The target is a helix-turn-helix domain protein from Microbacterium.

Target sequence: MTITATGEHALLTIDEVATELRRTPASVRWLIQDGQLKSGKLGGRRLIRRSDLNAWIEAAFAEAG

Starting minibinder sequence: SEAMMRFKLEEQRRLAAKFDRLFREEGVSSAAAINEVHDHMFERFDVAFPSDDQEGAGPPAPPGQWPEVVAEIEADVMAIFKEVVVRAKAAAQ

Here is the predicted structure of the unmutated complex.
């Protein structure tokens, strides 16, 4: 059973983030490379914290008007 | 490589700014329309200039070809931009 993250320690892959944003993995890599979306490497994998994704989502929706 | 990733980032920033300006000039501010163009652009950059986070990626473009590859990407994205603008205006949104 996959435990659904409830915010505090969930770690997402680039593909998972892309799916949630309904965008491409390339767009997520761009956000990371440009410095918009915080990420880190753990065990050779690039991962994004749920809290950092949520903050970015809120900022992006505030602009989408 | 570090040089490739720096070139990729610089060119992505340049083209993103260009098309953001072009959308403003056309009066199209929809995030969905802008993201459609950006998604296509960044996908093309990821094919030509793969990052270390991409499993199974093909070989990167040779350094002597980087400007030509970006010019091809820009032309392709321009064509997509024109289609997206037409659709956005036709939707009357």
């Amino acid at each position: 059973m996959t435990i659904t993250a409830t915010g505090e320690h969930a770690l997402l892959t680039i593909d998972e983030v892309a799916t949630e944003l309904r965008r491409t993995p390339a767009s997520v890599r761009w956000l990371i490379q440009d410095g918009q979306l915080k990420s880190g490497k753990l065990g050779g994998r690039r991962l994004i914290r749920r809290s950092d994704l949520n903050a970015w989502i809120e900022a992006a929706f505030a602009e989408a008007g | 490589s570090e040089a490739m990733m720096r070139f990729k980032l610089e060119e992505q920033r340049r083209l993103a700014a260009k098309f953001d300006r072009l959308f403003r000039e056309e009066g199209v501010s929809s995030a969905a329309a802008i993201n459609e163009v950006h998604d296509h652009m960044f996908e093309r950059f990821d094919v030509a200039f793969p990052s270390d986070d991409q499993e199974g990626a093909g070989p990167p473009a040779p350094p002597g070809q980087w400007p030509e590859v970006v010019a091809e990407i820009e032309a392709d994205v321009m064509a997509i931009f024109k289609e997206v603008v037409v659709r956005a205006k036709a939707a009357a949104q």

All structures and binding outcomes here are computed predictions, and none has been checked by experiment.

Problem: What does the swap E68R, in the binder's third helix, do to predicted binding?

Solution: Computed binding stays about level. Neither glutamate nor arginine makes a lasting contact with the target from here, which probably explains why reversing the charge matters so little. The starting design remains the parent, the design on which the next mutant is built.

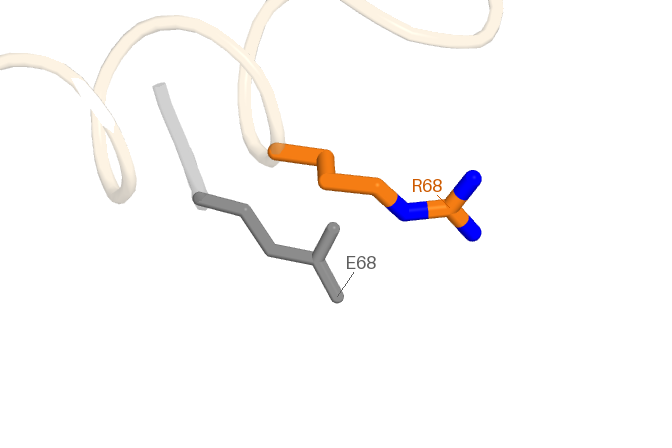
Close-up of E68R, with the old side chain gray and the new one orange; target residues, blue in these views, are too distant to appear. The close-ups each come from a single predicted structure, whose polar contacts are dashed; some don't hold up in repeat predictions, and the text doesn't count them.

Problem: How does D39T, in the binder's second helix, compare with the parent?

Solution: It underperforms in silico and is dropped. D39 forms a salt bridge with target R23, hydrogen-bonds to target S27 and rests against target T24. Threonine keeps only the T24 contact, suggesting that a neutral, branched side chain is a poor stand-in for the carboxylate.

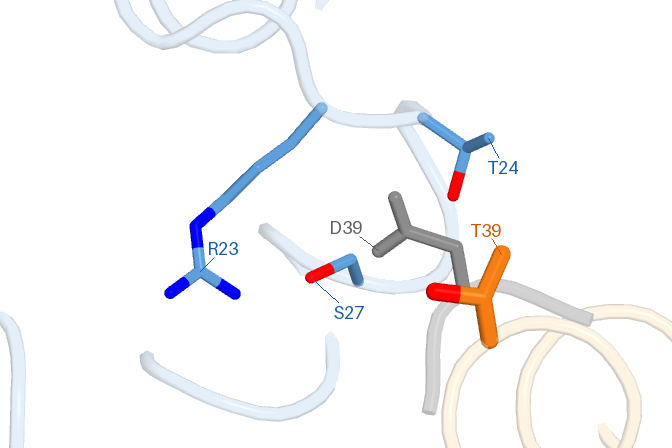
D39T with target residues R23, T24 and S27.

Problem: The binder's first helix receives Q12Y. What follows?

Solution: Computed binding goes down sharply. Q12 lies against target W30, whereas the tyrosine mutant cannot be placed on the target with confidence. A rigid ring may fit badly where flexible glutamine sits, and the parent keeps Q12.

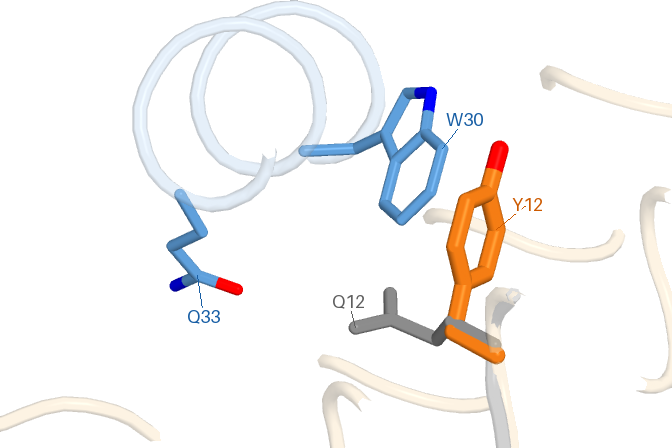
Q12Y laid onto the parent's pose, with target W30 and Q33.

Problem: What is the effect of D53V, in the loop after the binder's second helix?

Solution: The swap is predicted to destabilize the complex greatly, so D53 stays. This aspartate lies alongside target R46 and forms a salt bridge with it. Valine has no charge to offer the arginine, a likely reason why no reliable binding arrangement emerges.

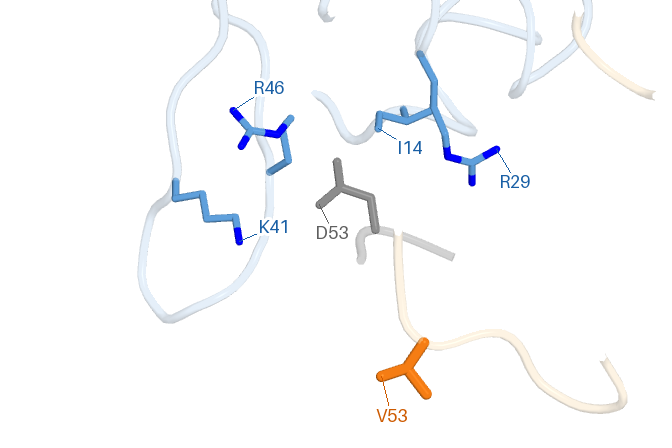
D53V superimposed on the parent's pose, with target I14, R29, K41 and R46.

Problem: How does a mutant with A31V in the binder's second helix fare?

Solution: It outperforms the parent in silico. Neither alanine nor valine touches the target consistently, so the contacts do not explain the gain. The larger hydrophobic group might adjust the binder's own packing, but that is conjecture. This mutant becomes the parent.

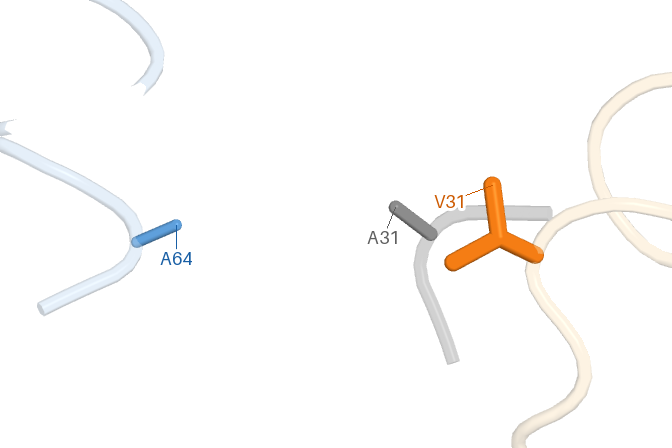
A31V with target residue A64.

Problem: With V31 in place, what comes of E43P in the same helix?

Solution: Predicted stability is essentially unchanged, and the swap is not kept. E43 only grazes target A26, while proline settles against both T24 and A26, and binder D39 gains a hydrogen bond to T24. However, binder L9 loses touch with target D34, and binder D52 loses its salt bridge to target K41. The gains and losses may cancel.

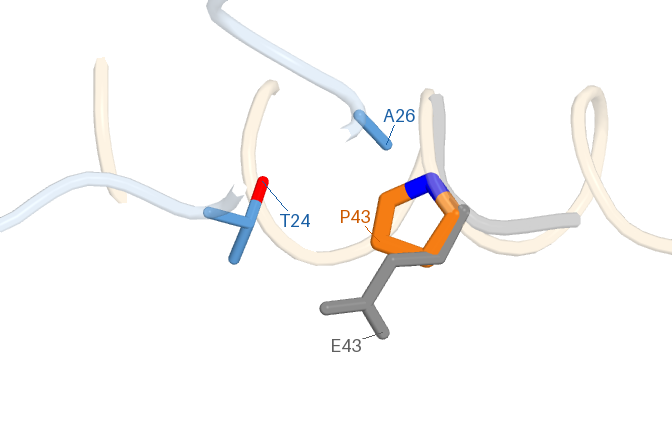
E43P beside target T24 and A26.

Problem: Where does R13G, in the binder's first helix, leave computed binding?

Solution: It goes down. R13 engages target D34 through a salt bridge and a hydrogen bond to its backbone. Glycine has no side chain to do either, and its flexibility may also weaken the helix. The parent retains arginine.

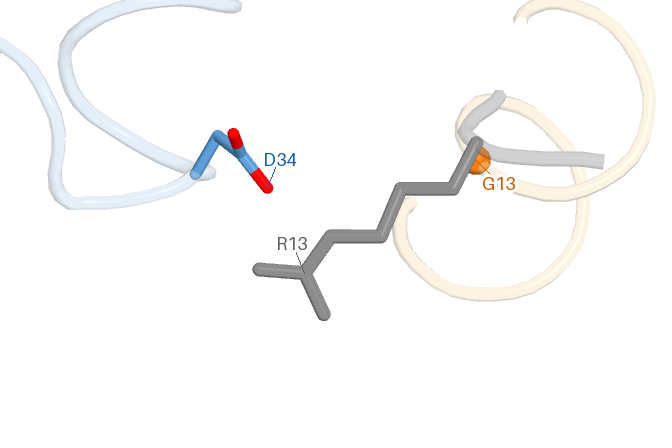
R13G with target residue D34.

Problem: What happens with A16K, also in the binder's first helix?

Solution: This swap is predicted to stabilize the complex. Alanine has no regular contact with the target, but lysine reaches target W30. Its long hydrocarbon stem can lie against an indole ring, and its positive tip is suited to an aromatic face, so either feature could contribute. K16 joins V31 in the parent.

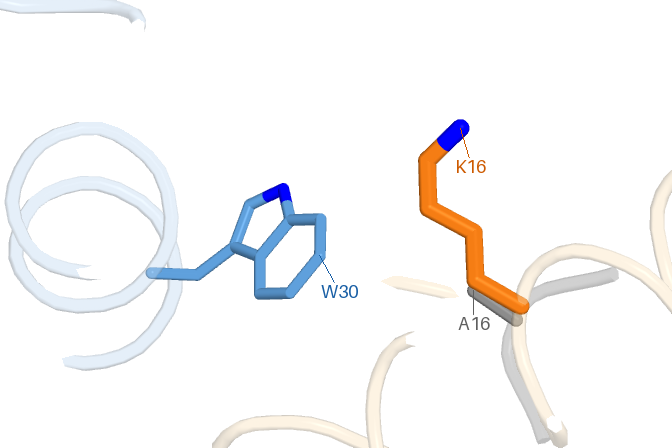
A16K with target residue W30.

Problem: How does K8Y, earlier in that helix, measure up to the new parent?

Solution: The mutant underperforms by a wide margin in silico and is discarded. K8 merely brushes target Q33, yet with tyrosine there is no trustworthy model of the complex. So faint a contact does not account for so large a loss.

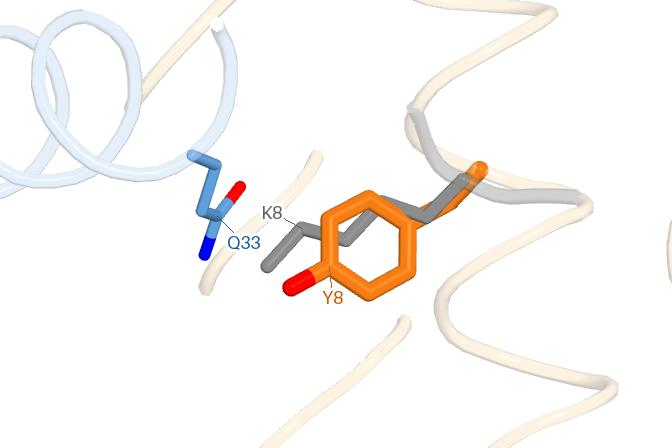
K8Y overlaid on the parent's pose, with target Q33.

Problem: What does Q12H, in the binder's first helix, do to the modelled complex?

Solution: Strong destabilization is predicted, and Q12 stays. Histidine still leans on target W30, as glutamine does, but the second helix lets go of target R23. Binder N35 loses its hydrogen bond and packing there, and binder D39 loses its salt bridge. Taken with Q12Y, this suggests that a ring at position 12 disturbs how the whole binder sits.

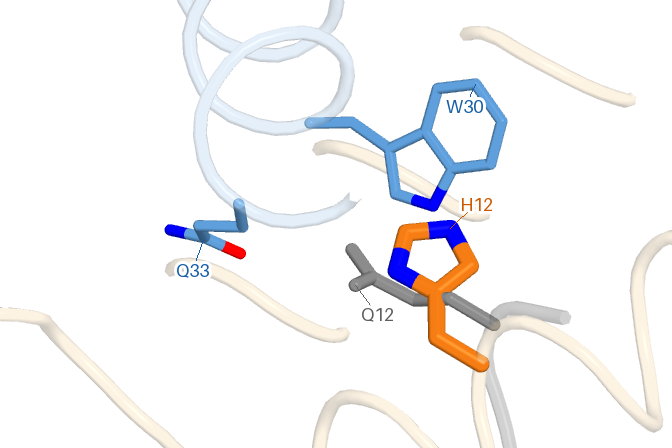
Q12H near target W30 and Q33.

Problem: The binder's second helix takes the swap H38L. What is the result?

Solution: The mutant performs on a par with the parent in silico and is not adopted. H38 has only glancing contact with target R23 and S27, and leucine has none that persists. Binder D39 also loses its hydrogen bond to S27, which appears dispensable in this setting.

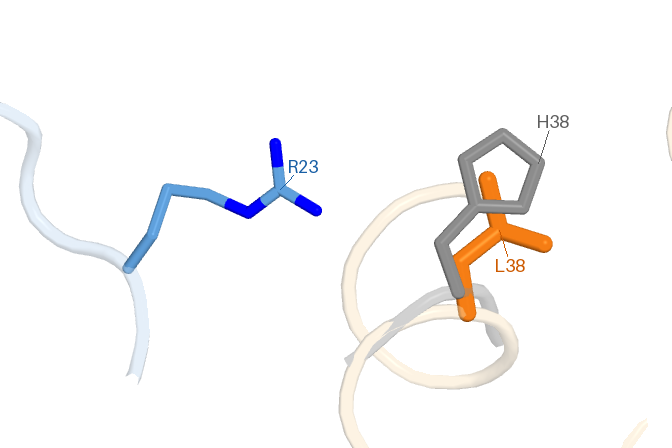
H38L with target residue R23.

Problem: How does computed binding respond to V47A, further along the binder's second helix?

Solution: It hardly moves. Neither valine nor alanine holds a contact with the target, so trimming this side chain presumably costs the interface little. Binder E43 comes to rest on target A26 without evident benefit, and the parent is unchanged.

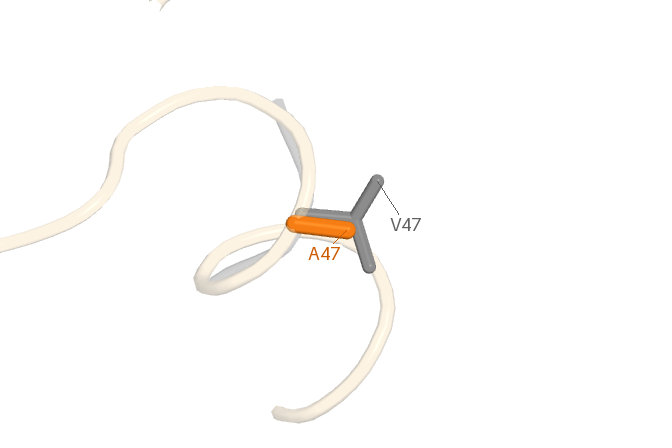
V47A, with no target residue near enough to be drawn.

Problem: What is predicted for K8L in the binder's first helix?

Solution: Computed binding falls steeply, and the swap is left behind. Leucine skims target Q33 just as lysine does, and binder Q12 even gains a hydrogen bond to Q33, so the contacts leave the drop unexplained. Both leucine and tyrosine replace a charged side chain with a more hydrophobic one, hinting that lysine's charge or polarity matters.

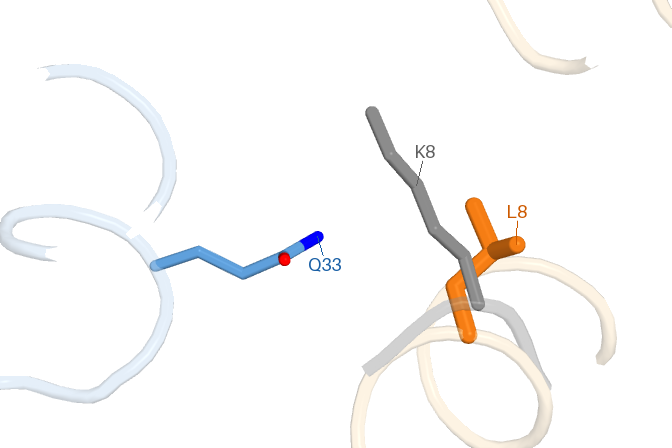
K8L with target residue Q33.

Problem: How does N35S, in the binder's second helix, perform?

Solution: In silico it underperforms the parent, which keeps N35. Asparagine nestles against target R23 and hydrogen-bonds to it, while the shorter serine makes no sustained contact. Binder D39 also loses its salt bridge to R23 and its hydrogen bond to target S27. N35 may therefore help hold the arginine where D39 can meet it.

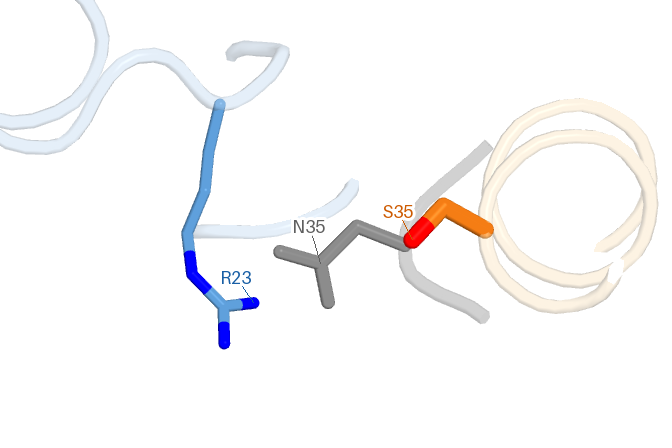
N35S with target residue R23.

Problem: What does F42R, in the binder's second helix, mean for the complex?

Solution: It is predicted to destabilize it severely. F42 fits against target A26, S27 and W30, whereas the arginine mutant finds no dependable placement. A flat, nonpolar ring probably suits this patch of small side chains and tryptophan much better than a charged group does. F42 is retained.

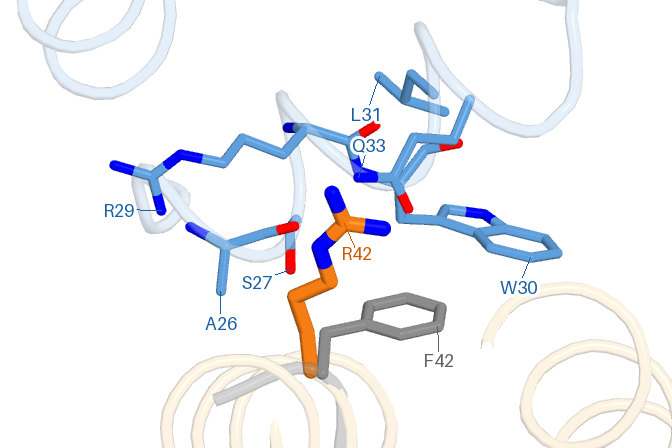
F42R laid onto the parent's pose, with target A26, S27, R29, W30, L31 and Q33.

Problem: How does R13E, in the binder's first helix, compare with the parent?

Solution: It underperforms heavily in silico and is set aside. In the parent, R13 lies against target W30 and pairs with target D34, but with glutamate the bound arrangement is uncertain. Glycine simply removes the attraction to D34, while glutamate brings a like charge, which could explain the larger penalty.

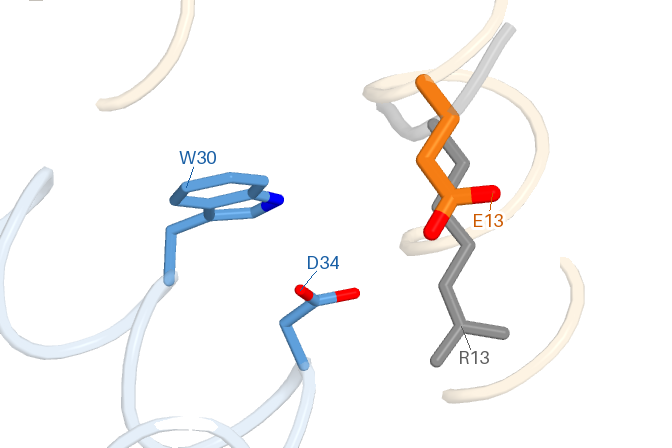
R13E superimposed on the parent's pose, with target W30 and D34.

Problem: What follows from D39E in the binder's second helix?

Solution: Computed binding goes down, so aspartate stays. Glutamate touches target T24 and hydrogen-bonds to both T24 and S27, and binder E43 gains contact with target A26. Yet aspartate's packing and salt bridge with target R23 disappear, as does binder N35's hold on that arginine. The charge is the same, so the extra methylene probably puts it in a less useful place.

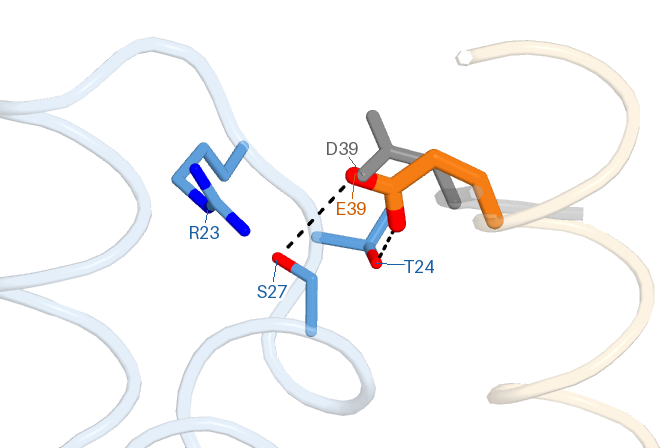
D39E with target R23, T24 and S27.

Problem: And how does D39N fare at the same binder position?

Solution: A large destabilization is predicted, and the swap is rejected. Asparagine keeps the contact with target T24 but loses those with target R23 and S27, and binder N35 again parts from R23. Since asparagine is close to aspartate in shape, the missing charge is the likely cause. Threonine, glutamate and asparagine all forfeit the R23 salt bridge, though that alone does not explain why asparagine costs the most.

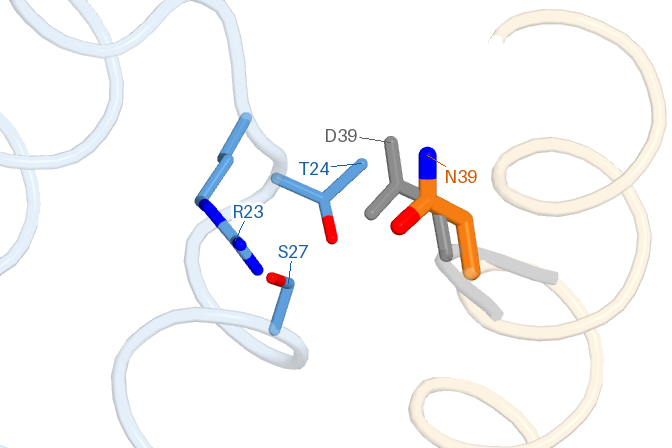
D39N alongside target R23, T24 and S27.

Problem: What does Q54N, in the loop after the binder's second helix, do?

Solution: Predicted binding is much the same. Glutamine and asparagine both lie against target R29, so this contact seems to tolerate a shorter amide side chain. The parent keeps Q54.

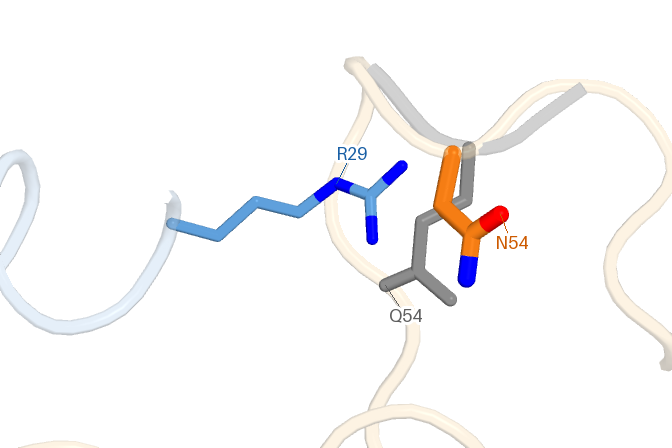
Q54N with target residue R29.

The best design overall carries A31V and A16K. It far outperforms the starting design in silico, and its interface is predicted with confidence.

Final minibinder sequence: SEAMMRFKLEEQRRLKAKFDRLFREEGVSSVAAINEVHDHMFERFDVAFPSDDQEGAGPPAPPGQWPEVVAEIEADVMAIFKEVVVRAKAAAQ

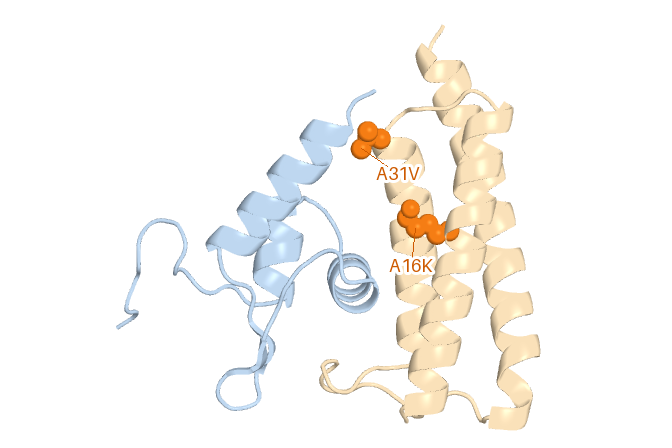
The whole final complex, with the target pale blue, the binder pale orange and the side chains that differ from the start as orange spheres.

The predictions favor a binder that surrounds target W30 and meets the target's charged residues with opposite charges. Binder L9, Q12, R13, K16 and F42 all contact the tryptophan. Among the residues tried, the preferences are glutamine over a ring at 12, lysine over alanine at 16 and phenylalanine over arginine at 42. Position 13 favors arginine, which also pairs with target D34.

At target R23, the models favor binder N35 together with D39, where both the length and the charge of aspartate seem to count. Binder D53 pairs with target R46 and is best left acidic. Binder D46 and D52 form further salt bridges with target R29 and K41 respectively, although they, like L9, are untested by any swap. Valine at binder position 31 and lysine at 8 are also favored, for reasons the contacts do not reveal.

The swaps tried at binder positions 38, 43, 47, 54 and 68 make little computed difference. The predictions argue against rings at 12, hydrophobic replacements at 8 or 53, glycine or an acid at 13, arginine at 42, and swaps that pull binder N35 and D39 away from target R23.